The binder covers a surface of the Bacteroidota lipoprotein LPP20 made up of a long loop, a short exposed strand, and the neighbouring sheet and helix. Outcomes and structures here are predictions, and none has been tested experimentally.

Target: MKNIYYLLAATSISIATFTACGSSKPLPQGDVEIIVPCSGSNYSTNNEYVRASAMGLSTDMNIAKKKALSSARSEIATAIEAKVKILTEDYISSYQNGENDESKRRFQEMARTVVNRKLNGVRTICEQTMKSPEGNYKVYVAVELANNELLKDIVKNIQEDKTLRTDFEYEKFKKLFEEEMGKTE

Starting binder: QYIIRSADEARRLAREFAREFGRGGPEEAERVYEFLLAGDLDSLLDFLYASRRRRRAFFDAYDALKRQ

Modelled complex:
Amino acid sequence: MKNIYYLLAATSISIATFTACGSSKPLPQGDVEIIVPCSGSNYSTNNEYVRASAMGLSTDMNIAKKKALSSARSEIATAIEAKVKILTEDYISSYQNGENDESKRRFQEMARTVVNRKLNGVRTICEQTMKSPEGNYKVYVAVELANNELLKDIVKNIQEDKTLRTDFEYEKFKKLFEEEMGKTE
Amino acid sequence: QYIIRSADEARRLAREFAREFGRGGPEEAERVYEFLLAGDLDSLLDFLYASRRRRRAFFDAYDALKRQ
């Protein structure tokens, strides 16, 4: 009974004592070097690329790789779809001529279709495999999609649509596109 | 390539991680601190790759630590 109370009290105090003991004390196993594969500023979303990173785990290396790629592609797809939805809503809300909800729906459906097609252009920019002592494989990946290629395809599809191209304001759309696609969240 | 050379650095990194992570940050940072003290880097990597929010908070925390 008393030992349990002391253990609980020691557990609660341990966090505070680590804070108090700290200055220059070495870690128990010496310096700790941490490598986070396929991550960091070189693999983050920027003004030119939407990027995502993922890890896959399996006893089979090929399965681990497929899991990692599937997860990364799913993450980048979600990010791009969310951004394009906001972009299209912002652009449509700026229409001078309140042409109607049908034109807004048509624009959004076209943009969604282009995004889905463009997700086939997602490229792998990093892949690193690690093996645990237990024999499991961890595959880390980073993937990207170029913002300028997505913009070009959306604009092409707008210009091929007789209804949408009539009032299309390229420079306004491009400005909103660049603002939204460059946001990091 | 992140290098932590002392328990004080680990504690400071955890503090910055909690700030960068936002809501729930102190509880998440405690996990980071424990993994660093134990040298359990495999668990740290699994922890970081469980969400983008964890990875972003970790990188931003380290950058903040090194600017101090």
């Amino acid at each position: 009974m008393k030992n349990i109370y002391y253990l609980l009290a020691a557990t609660s105090i341990s966090i505070a004592t680590f804070t108090a003991c700290g200055s220059s004390k070495p870690l128990p196993q010496g310096d700790v070097e941490i490598i986070v594969p396929c991550s960091g500023s070189n693999y983050s979303t920027n003004n030119e690329y939407v990027r995502a990173s993922a890890m896959g785990l399996s006893t089979d290396m090929n399965i681990a790789k497929k899991k990692a790629l599937s997860s990364a592609r799913s993450e980048i797809a979600t990010a791009i779809e969310a951004k394009v939805k906001i972009l299209t809503e912002d652009y449509i809300s700026s229409y001078q001529n309140g042409e109607n909800d049908e034109s807004k729906r048509r624009f959004q459906e076209m943009a969604r279709t282009v995004v889905n097609r463009k997700l086939n252009g997602v490229r792998t920019i990093c892949e690193q495999t690690m093996k645990s002592p237990e024999g499991n494989y961890k595959v880390y990946v980073a993937v990207e999609l170029a913002n300028n290629e997505l913009l070009k395809d959306i604009v092409k599809n707008i210009q091929e649509d007789k209804t949408l191209r009539t009032d299309f304001e390229y420079e306004k759309f491009k400005k909103l596109f660049e603002e939204e696609m460059g946001k990091t969240e | 390539q992140y290098i932590i050379r002392s328990a004080d650095e680990a504690r400071r990194l955890a503090r910055e991680f909690a700030r960068e992570f936002g809501r729930g940050g102190p509880e998440e940072a405690e996990r980071v601190y424990e993994f660093l003290l134990a040298g359990d880097l495999d668990s740290l990597l699994d922890f970081l790759y469980a969400s983008r929010r964890r990875r972003r908070a970790f990188f931003d925390a380290y950058d903040a630590l090194k600017r101090q």

The binder has one strand and four helices. Its strand pairs with target V32 and I34, while its later helices reach target V36, the sheet around S53, and E75. Each design makes substitutions in the baseline, the best binder so far, initially this one.

With D8H, R11F and Y49M, predicted binding is greatly reduced, and no reliable pose emerges. Binder Y49 had packed against target V36, S53, A54, M55 and Y140 and hydrogen-bonded to S39 and the P37 backbone. Methionine lacks its ring and hydroxyl, a plausible cause, although binder D8, beside target S23, and the noncontacting R11 also change.

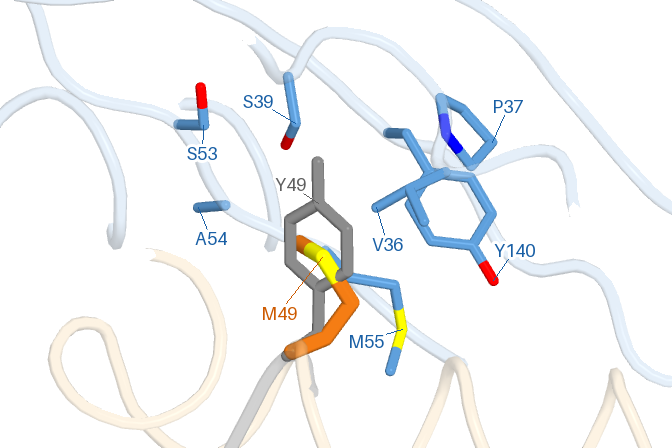
Y49M near target P37, S39 and Y140, with the old side chain gray, the new orange and target residues blue. These views use one predicted model apiece and draw its polar contacts as dashes; some don't hold up in repeat predictions, and the text doesn't count them.

Pairing D46F with Y49M is far inferior by the score, again without a dependable pose. Besides losing the tyrosine, the binder's third helix gives up the carboxylate that formed a salt bridge with target K138.

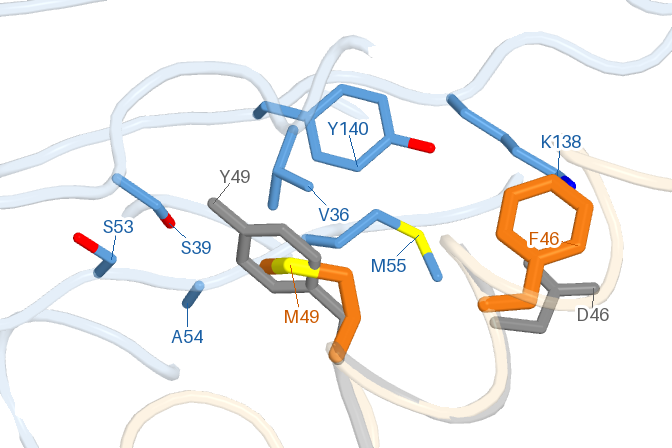
Y49M and D46F with target M55, K138 and Y140.

S6L and G39M together reduce predicted binding sharply. Binder S6 rested against target S24, and G39 grazed target Q29. These loop positions may lack room for larger side chains, but the uncertain pose prevents checking.

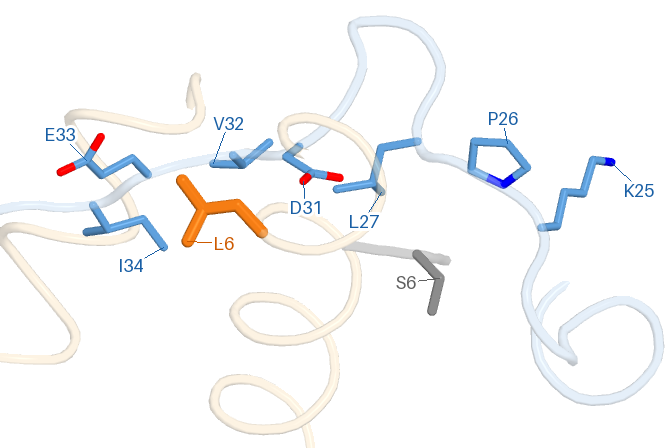
S6L beside target K25, P26 and L27.

L36V with D60R improves predicted binding and becomes the baseline. The shorter valine loses a hydrogen bond to target Q29 and only brushes V32 and I34. However, binder R60 now hydrogen-bonds to the backbone of target E185, and binder R52 gains a salt bridge there. Positive charge near this acidic chain end may outweigh the lost contacts.

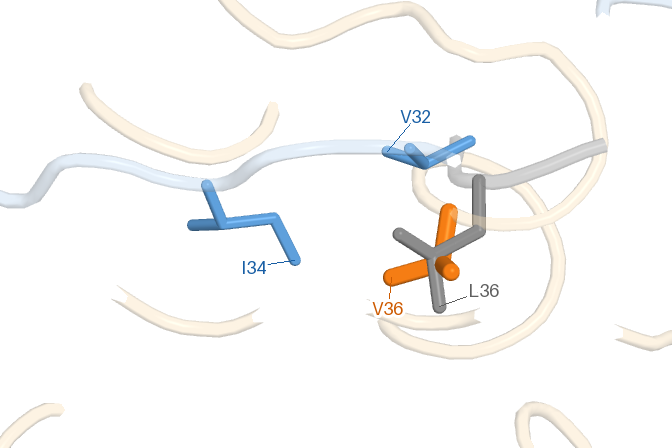
L36V beside target V32 and I34.

The design carrying R11Y and D46E is inferior by the score. Binder position 11 goes from grazing target C21 to making no steady contact, while E46 keeps the salt bridge to target K138. Binder R52 loses its bridge to target E185, perhaps contributing, though the local contacts explain little.

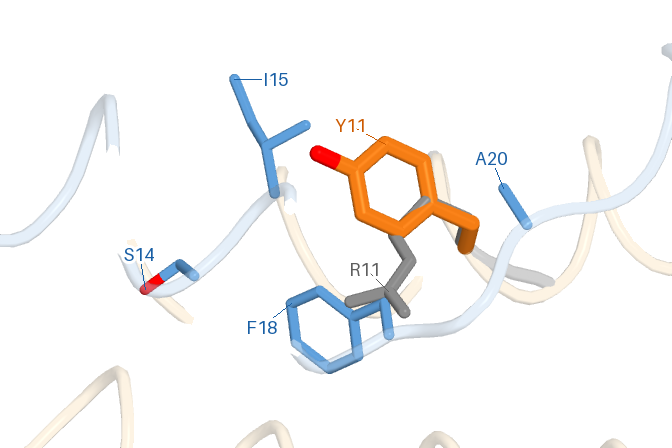
R11Y with target S14, I15, F18 and A20.

Predicted binding improves with A7L and L45V, and both carry forward. Binder L7 keeps the backbone hydrogen bond to target K25 and adds packing against K25 and L27, nonpolar contact that alanine was probably too short to make. Binder V45 touches target Y140, where leucine met V36 and P37. Either substitution could be responsible.

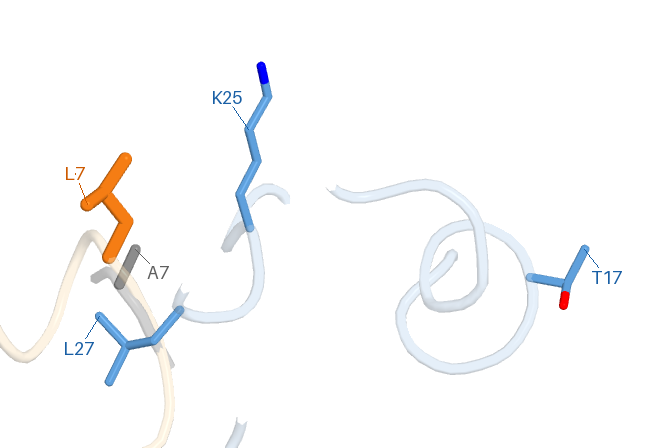
A7L with target T17, K25 and L27.

L37F plus R52F brings a large reduction in predicted binding and no credible pose. Binder L37 had only skimmed target L27, P28 and Q29, whereas R52 formed a salt bridge with target E75, which phenylalanine cannot do.

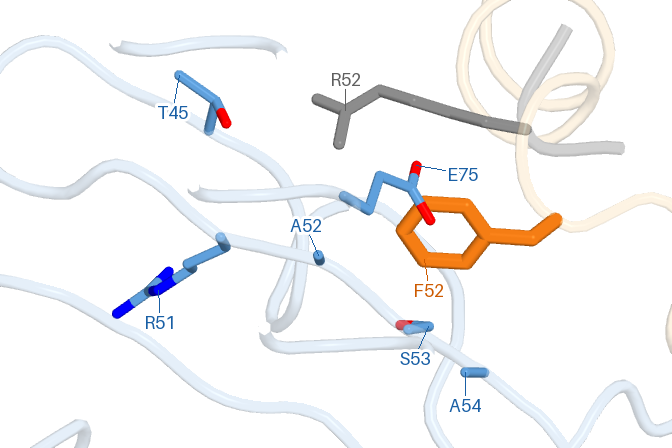
R52F near target S53, A54 and E75.

Combining V45P, R56A and F59L is much inferior by the score, with the pose unresolved. These binder positions had packed against target Y140, against E185, and against V36, S39 and G40, respectively. Proline may distort the third helix, while the other two substitutions shrink contacting side chains.

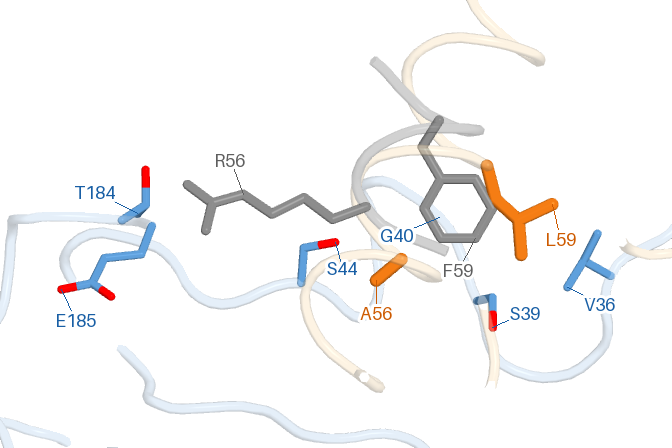
F59L and R56A with target V36, S39, G40 and E185.

I3T, E28L and R56Q give a design superior by the score, which becomes the baseline. Binder position 3 loosens its contact with target E33, position 56 does likewise with target E185, and position 28 stays off the interface. The contacts do not explain the gain, but they suggest that R56 is dispensable.

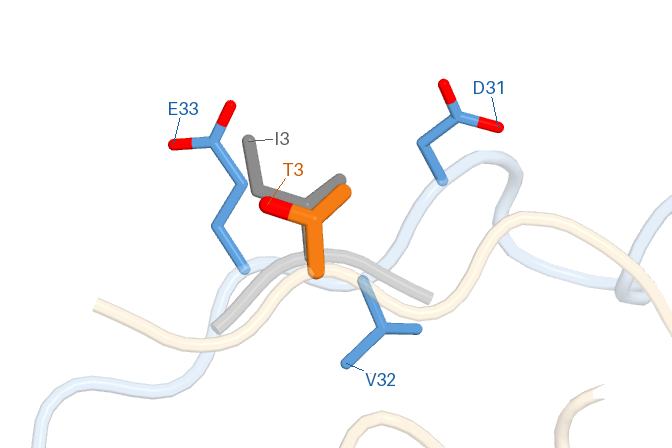
I3T beside target D31, V32 and E33.

Under L7Q, L37R and L48F, predicted binding is essentially unchanged, so the baseline stays. Binder Q7 retains leucine's contacts and adds a hydrogen bond to the target P26 backbone. Binder R37 and F48 turn glancing contacts into packing on target P28 and V36, respectively, but binder Y2 loses V36. Additional contacts need not raise predicted affinity.

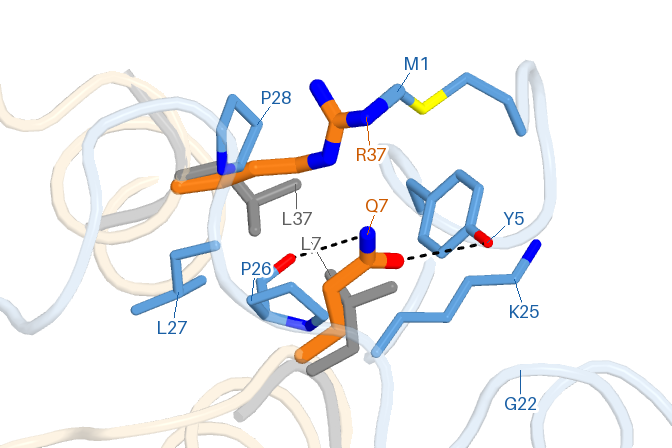
L7Q and L37R with target K25, P26, L27 and P28.

When L37F accompanies L44N, predicted binding is heavily reduced and the binder cannot be placed reliably. Binder L44 had covered target I34, a nonpolar side chain poorly suited to asparagine. Phenylalanine at binder 37 may also be unfavorable, though it is never tested alone.

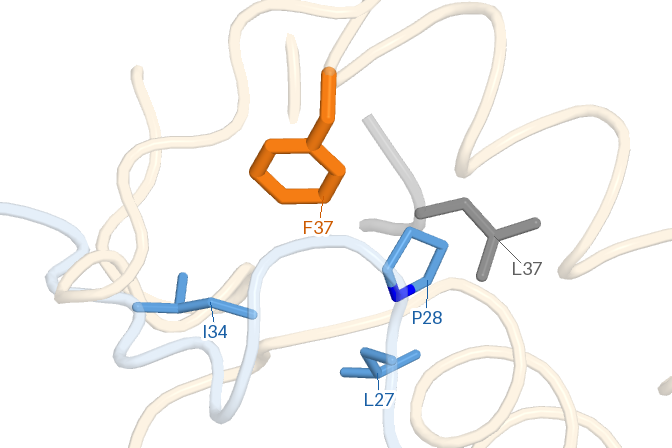
L37F with target L27, P28 and I34.

Y49D with F59A is far inferior by the score and yields no trustworthy pose. Aspartate puts a short, charged group where the binder's tyrosine lay against target V36, M55 and Y140. Alanine removes the ring that covered target S39 and G40.

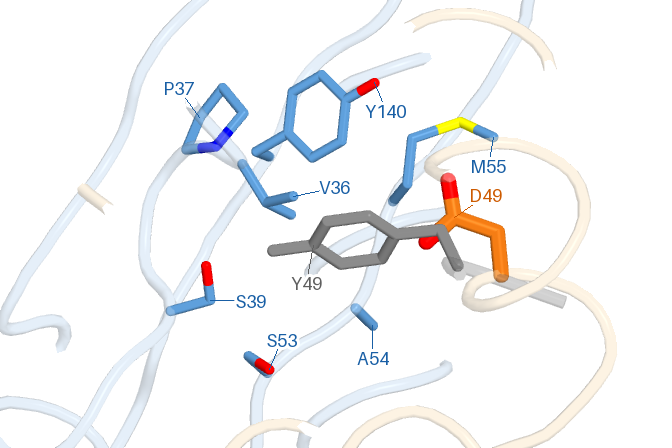
Y49D among target V36, S39, M55 and Y140.

For T3S and R55Y, predicted binding is greatly reduced. Binder S3 gains a hydrogen bond to target E33. Binder Y55 keeps arginine's bond to the target S53 backbone and packs there, but loses the salt bridge to E75. Binder Y49 and F59 also lose their bond and packing, respectively, with target S39. The missing charge and this local rearrangement are likely causes.

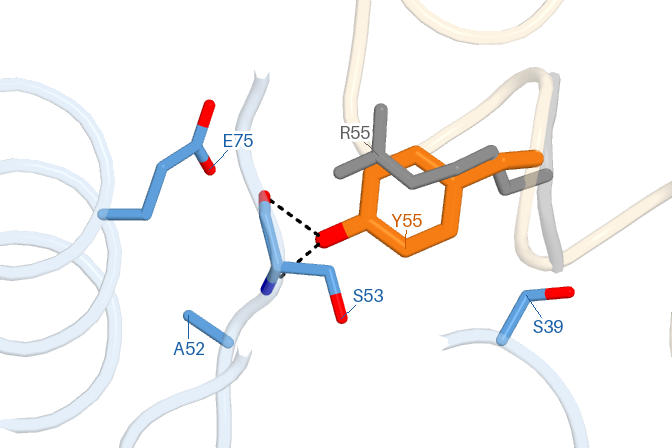
R55Y with target S39, A52, S53 and E75.

F58N and F59Y reduce predicted binding steeply, leaving the pose uncertain. Binder F58 had packed on target I34, and asparagine offers a smaller, polar surface. Binder Y59 keeps a ring but adds a hydroxyl that may not fit near target S39 and G40.

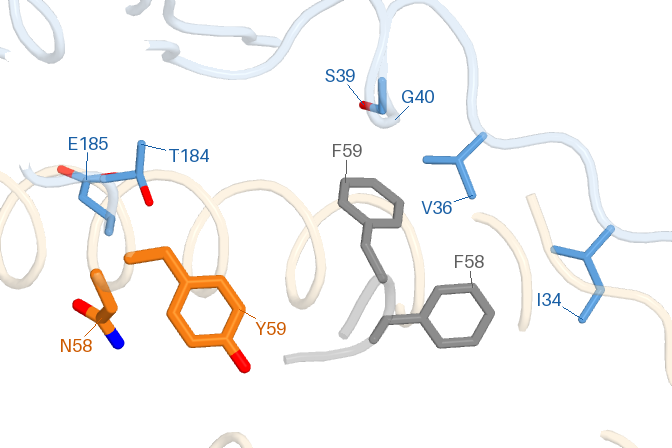
F59Y and F58N with target I34, V36, S39 and G40.

Y2N, V36T and R55N make a design much inferior by the score, with no convincing pose. Binder Y2 had paired with the backbone of target I34 and packed on I34 and V36, and asparagine could keep the pairing but little of the packing. Binder T36 brings a hydroxyl near target L27, V32 and I34, while N55 cannot form a salt bridge with target E75.

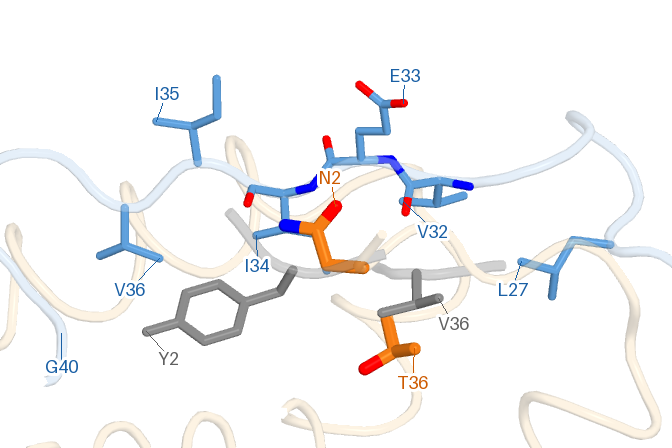
Y2N and V36T with target L27, V32, I34 and V36.

The best design carries I3T, A7L, E28L, L36V, L45V, R56Q and D60R. It is far superior to the start by the score, and its interface is predicted with confidence.

Final binder: QYTIRSLDEARRLAREFAREFGRGGPELAERVYEFVLAGDLDSLVDFLYASRRRRQAFFRAYDALKRQ

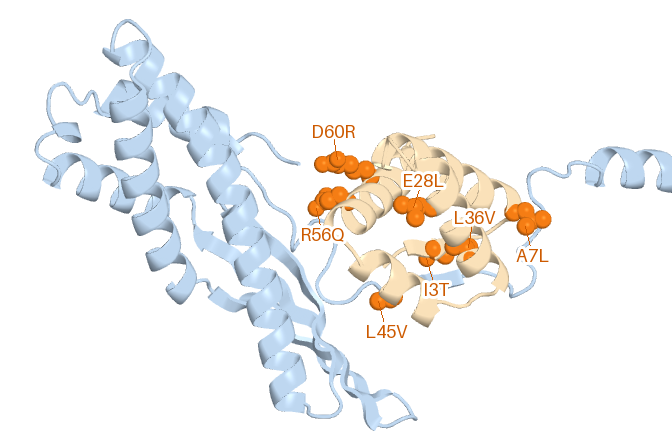
The final complex, with the target pale blue, the binder pale orange and substituted side chains as orange spheres.

Because substitutions always come in groups, preferences at single positions remain inferences. The predictions favor a binder strand paired with target V32 and I34, with binder Y2, L41, L44 and F58 providing nonpolar cover for I34. They favor tyrosine at binder 49, for both packing and hydrogen bonds, and phenylalanine at 59 over target S39 and G40. Binder 7 suits a side chain long enough to reach target K25 and L27, and valine is accommodated at binder 36 and 45.

Around this core, the predictions favor complementary charge: binder D46 facing target K138, R55 facing E75, and R52 and R60 near E185. They argue against shrinking the contacting aromatics, adding polar side chains over target I34, removing the charge at binder 52 or 55, and placing proline in the binder's third helix.